Nanobody design against a NifU family Fe-S cluster assembly protein

The target is a SUF system NifU family Fe-S cluster assembly protein from Spirochaetaceae, possibly one domain of it. The site combines a helix near the N-terminus with helices and loops from later in the chain.

Target: MSLYKETLMKHFRDPQFKRELTNYQEMEDGVNPSCGDNITLYLNKNDNIIEEISFTGNGCAISMASADILCSIITKTTDPKAVILEFIQMITGGDITFKDDLEVLNVFKEMQNFPARRSCAILPWKTLEKVLS

Starting nanobody: QVQLQESGGGLVQAGSSLRLACAATGSTDYLEGMGWYRQAPGKQRGMVAIIYANGNTKYADSVKGRFTISRDNAKNTVYLQMNSLKPEDTATYYCHARDFLPGPGTEDEENYWGQGTQVTVSS

This is the structural model for those sequences.
């Protein structure tokens, strides 16, 4: 119960990946048109593997925590596009459970109970999807 | 449940300064932010300044450069330093706090309000 709130608040209050990378290959801006939250992703990748990623931006606690969590785990998969699709499916009501290195993403299952916050949670992921397409 | 207590309002002349304080008690560990709103007679309540748990701040255009919001985390208290006060700043000032997640089954944020403190700026 409080674990999901505690985890999200930690990533909002003390983010580990909120910075501009020194030498990035790609960057992408995302804006949530509903509330004006904004994010910029900075990344280095090799083929389908994201080697390094960070973000900057301003927004609600959910969008900022989601960006930090995304950055913390997306380098641990060889298929980031699949993870993006599964995350968005989970947020929108799908019965998806993440395992192993991605297990922290399960804290976002609670967003199924907060429809007004779904776009906040999704913003960093849609931004990443855009740069990977 | 969060309870908010404002202090520091009063009657001052234009050009003067005031400092408002808002102490938060109760379940304060998961507040996304705290701030100040104001309402003059016949007007809607409007945002003045917000300080978020990550340290970011937001100000209404009408108060930028004159008002400064700050937070003492040890006391769960936010302050609004109001400099160069104008008659148009006259209003009831309300402390506001917001939970970082809305309640289950609601589309709205959980919002907490103080009782308000009057600021009157005479010419």

Residues are numbered sequentially along each chain, without an antibody numbering scheme. All structures and changes in binding here come from computation, not experiment. Each candidate mutates the baseline, the best binder so far, and is compared with it.

1. What does Y52K/L101I/G103D do to the starting design? Prediction: Binding is essentially unchanged, so the baseline stays. In CDR2, Lys52 packs on target Phe12, which tyrosine only grazed, and hydrogen-bonds to the target's Gly59 backbone. In CDR3, Ile101 adds contact with target Phe114, and both it and Asp103 form polar bonds to target Lys5. Binder Phe100 and Pro102 lose packing, which may cancel these additions.

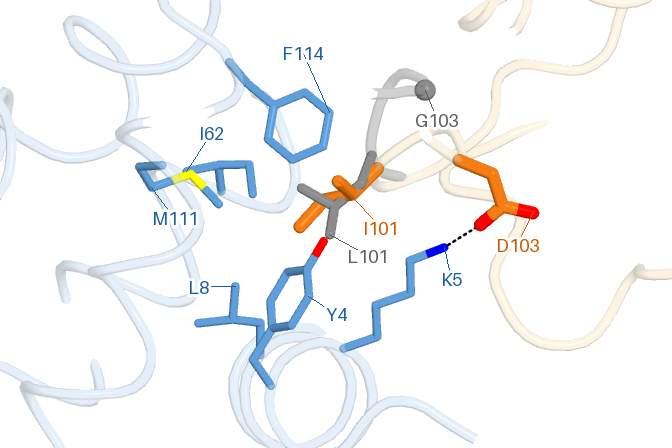
L101I and G103D near target Tyr4, Lys5 and Phe114, with old side chains gray, new ones orange and target residues blue. Dashes in these pictures mark polar contacts in a single prediction; some don't hold up in repeat predictions, and the text doesn't count them.

2. How does Y52W/F100I compare? Prediction: It shows a large predicted gain and becomes the baseline. Trp52 rests against target Phe12, plausibly because its broader ring reaches further than tyrosine's. Ile100 keeps phenylalanine's packing on target Lys5, Leu8, Met9 and Ala61, gives up Ile62, and gains a backbone hydrogen bond to Arg117. Binder Asp99 also forms a salt bridge with target Lys5. Either mutation, or both, could be responsible.

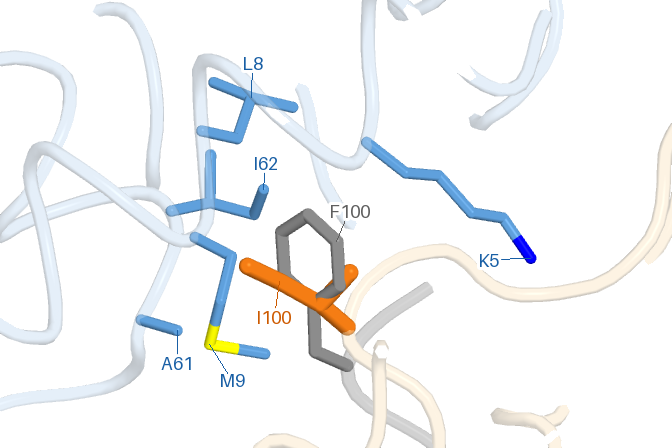
F100I beside target Lys5, Leu8, Met9, Ala61 and Ile62.

3. What follows from P102L/E107A in CDR3? Prediction: This candidate is expected to be a weaker binder and is dropped. Leu102 touches target Phe114 as proline did, and binder position 107 has no steady contact either way. Neighboring Leu101, however, loses target Leu8 and Met111, suggesting that the loop sits less snugly.

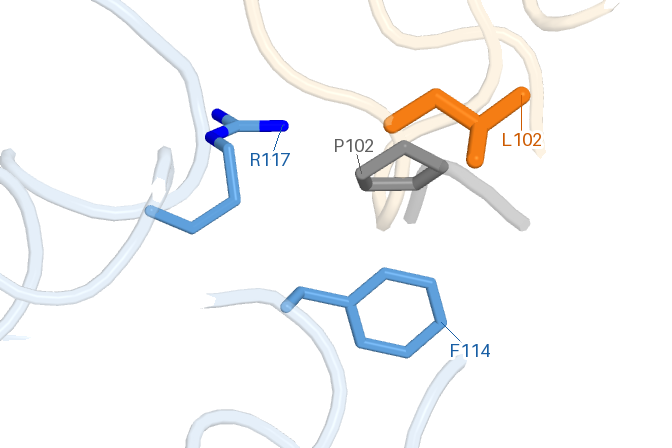
P102L with target Phe114 and Arg117.

4. Does Y30F, which removes a CDR1 hydroxyl, matter? Prediction: It comes out level, leaving the baseline in place. Phe30 keeps tyrosine's packing on target Lys5 and Glu6 and adds Met9. The ring seems to do the work, with the hydroxyl dispensable.

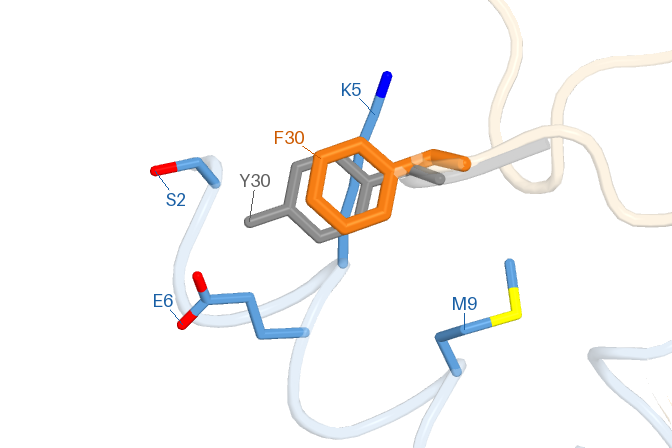
Y30F beside target Ser2, Lys5, Glu6 and Met9.

5. How does D29Y/L101I/G105D fare? Prediction: It comes out behind and is set aside. Tyr29 in CDR1 packs on target Met9, which aspartate only brushed. Ile101 retains leucine's contacts and adds target Tyr4, while binder position 105 still has no steady partner. These contacts do not explain the loss.

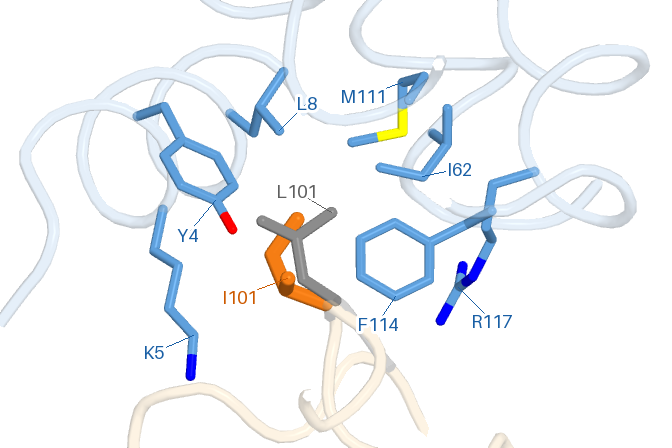
L101I among target Tyr4, Lys5, Leu8 and Met111.

6. What happens with W52Y/P102L? Prediction: The result is a predicted loss, and the baseline holds. Tyr52 only skims target Phe12, where tryptophan packed. Leu102 loosens proline's contact with target Phe114, and binder Leu101 again leaves target Leu8 and Met111. Both candidates with Leu102 share that change, which casts suspicion on it, though neither tests it alone.

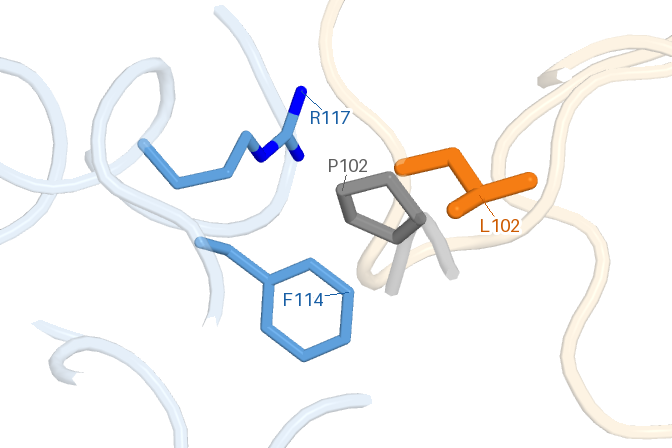
P102L next to target Phe114 and Arg117.

7. What is the effect of L31Y in CDR1? Prediction: Weaker binding is expected, so Leu31 stays. Both side chains make only glancing contact with target Met9. The larger ring finds no new partner, but the contacts leave the cost unexplained.

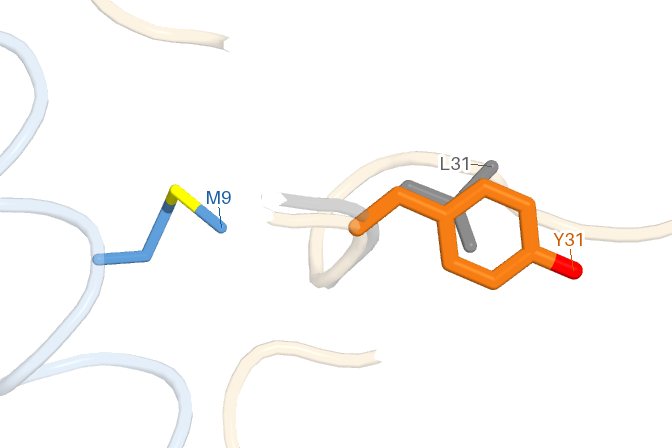
L31Y near target Met9.

8. And L101Y in CDR3? Prediction: This is expected to be a stronger binder and becomes the baseline. Tyr101 keeps leucine's packing on target Lys5, Leu8 and Met111, extends to Met1, Tyr4 and Glu110, and hydrogen-bonds to the target's Val107 backbone. Binder Pro102 also gains target Met111. A long aromatic side chain with a polar tip probably suits this position because it bridges the N-terminal helix and the region around target Met111.

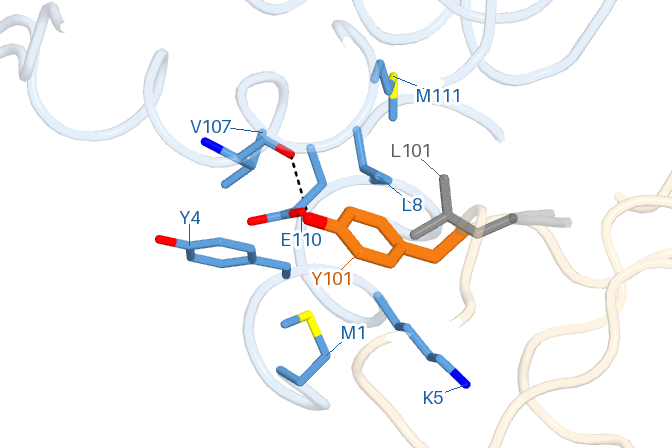
L101Y among target Met1, Tyr4, Lys5, Leu8, Val107, Glu110 and Met111.

9. What does N54Y do in CDR2? Prediction: It brings a large predicted loss and is discarded. Tyr54 packs on target Phe12, as asparagine did. Binder Trp52 gains target Gly59 and Cys60, and binder Thr57 hydrogen-bonds through its backbone to target Asn58, while binder Ile100 loses target Lys5. The bulkier residue may shift how the nanobody sits, although the contacts hardly account for so steep a drop.

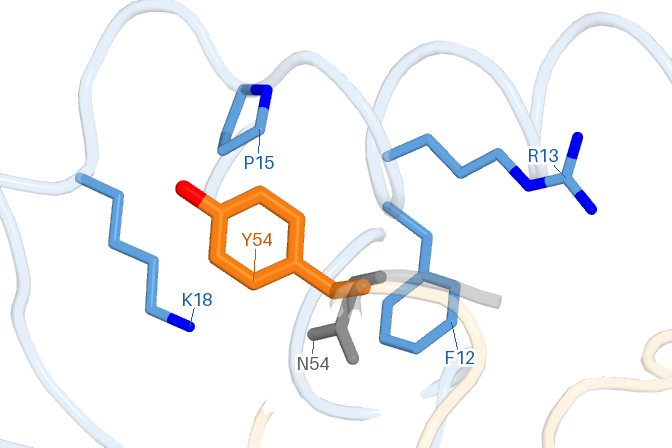
N54Y near target Phe12, Arg13, Pro15 and Lys18.

10. Where does Y30F/G33A/P102A land? Prediction: It comes out ahead and is carried forward. Phe30 adds target Ser2 to the ring's contacts, and position 33 in CDR1 still has no steady contact. Ala102 trades proline's packing for a backbone hydrogen bond to target Arg117, plausibly using the amide hydrogen that proline lacks. Binder Ile100 regains target Ile62, and Tyr101 exchanges target Tyr4 and Leu8 for Phe114. Y30F alone was neutral earlier, hinting that one or both alanines matter.

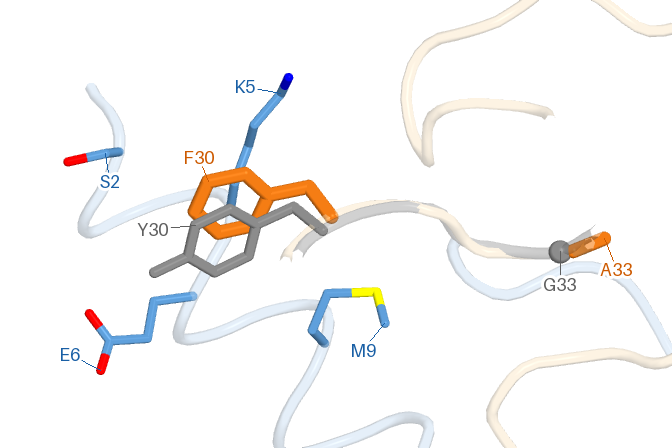
Y30F and G33A with target Ser2, Lys5, Glu6 and Met9.

11. How does K58N in the binder's CDR2 compare? Prediction: There is a predicted gain, making this the baseline. Neither lysine nor asparagine steadily touches the target here, so the contacts offer no explanation. Removing a positive charge could act indirectly, but that is conjecture.

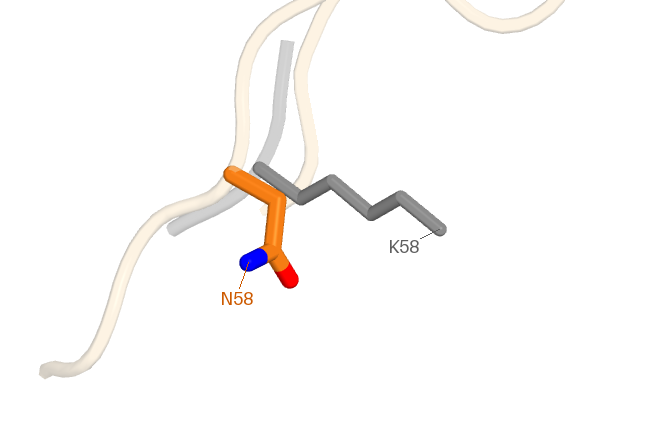
K58N, with no target residue close enough to draw.

12. What about E110Y in the binder's CDR3? Prediction: Binding is about the same, and the mutation is not kept. Tyr110 packs on target Phe114, where glutamate had no steady partner, and binder Asp29 gains a backbone hydrogen bond to target Arg13. Additional contacts need not bring a predicted benefit.

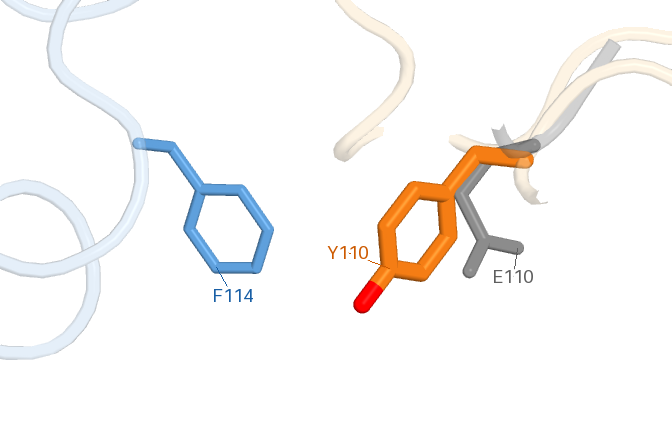
Binder E110Y beside target Phe114.

13. What comes of G55D/G105A/E107A? Prediction: The candidate is expected to bind more strongly and takes over as the baseline. Position 55 in CDR2 and positions 105 and 107 in CDR3 lack steady target contacts before and after. Replacing flexible glycines might steady the loops, but the contacts show no cause and no mutation can be singled out.

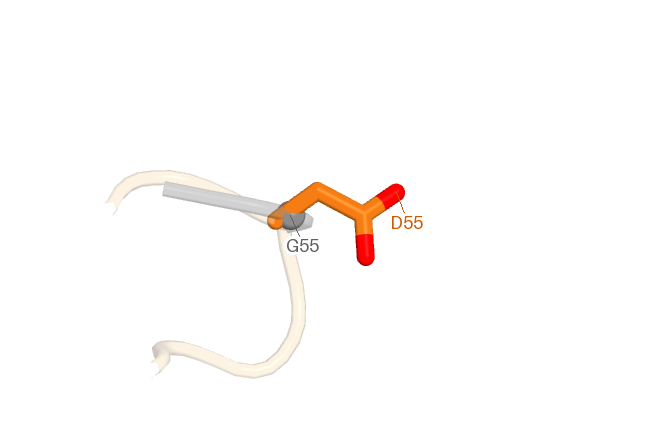
G55D, with no target residue near enough to show.

14. How does D29I/N54R/I100V perform? Prediction: It falls far behind and is dropped. Previously, Asp29 lay lightly against target Met1, Met9 and Arg13, Asn54 packed on Phe12, and Ile100 filled the patch around Leu8 and Ile62. The new complex cannot be modelled reliably, so its contacts are unknown. A bulky residue at 54 is one suspect, given the tyrosine result, but the other mutations could contribute.

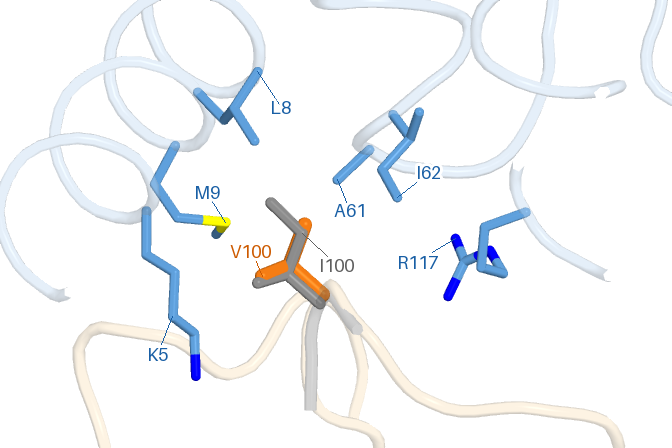
I100V with target Lys5, Leu8, Met9, Ala61, Ile62 and Arg117.

15. What does I100L/Y101D change? Prediction: It is expected to be a weaker binder, so the baseline stands. Leu100 preserves all of isoleucine's contacts. Asp101 forms a salt bridge with target Lys5 and still touches Phe114, but loses tyrosine's packing on target Glu110 and Met111. The new charge pair probably cannot replace the ring, though the two mutations are not separated.

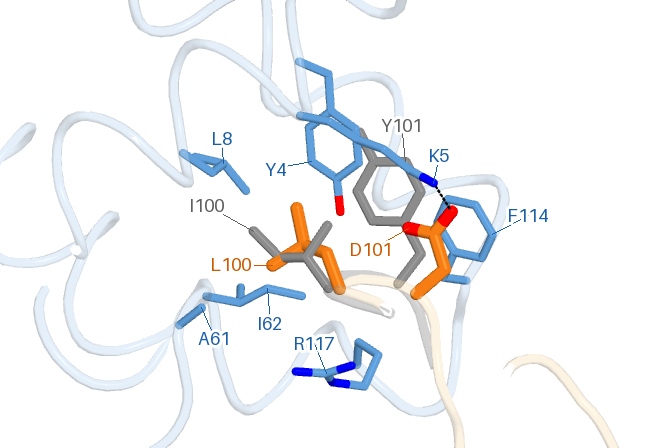
I100L and Y101D near target Lys5, Leu8, Ile62, Phe114 and Arg117.

The best design is candidate 13, which has a confidently modelled interface and is expected to be a far stronger binder than the start. It carries Y30F/G33A/Y52W/G55D/K58N/F100I/L101Y/P102A/G105A/E107A.

Final nanobody: QVQLQESGGGLVQAGSSLRLACAATGSTDFLEAMGWYRQAPGKQRGMVAIIWANDNTNYADSVKGRFTISRDNAKNTVYLQMNSLKPEDTATYYCHARDIYAGPATADEENYWGQGTQVTVSS

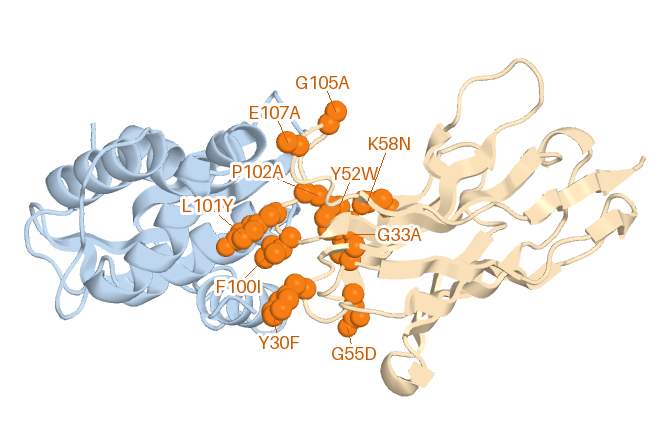
The final complex, with the target pale blue, the binder pale orange and side chains that differ from the start as orange spheres.

For this target, the predictions favor a largely hydrophobic interface edged by polar bonds. In CDR3, they favor isoleucine at 100 against target Leu8, Met9, Ala61 and Ile62, tyrosine at 101 reaching target Met111 and Phe114, and a small residue at 102 whose backbone can bond to target Arg117. In CDR2, Trp52, Ala53 and a compact Asn54 surround target Phe12. In CDR1, an aromatic ring at 30 covers target Lys5 and Glu6. Of these choices, Tyr101 has the most direct support, while Trp52, Ile100 and Ala102 arrived alongside other mutations.

The favored design also pairs binder Asp99 with target Lys5, Glu32 with target Arg117 and the Ala61 backbone, and Asn56 with target Asn58, though those binder positions were never varied. Away from direct contact, asparagine is preferred over lysine at binder position 58. The predictions argue against tyrosine at 31 or 54 and, less conclusively, against arginine at 54, aspartate at 101 and leucine at 102.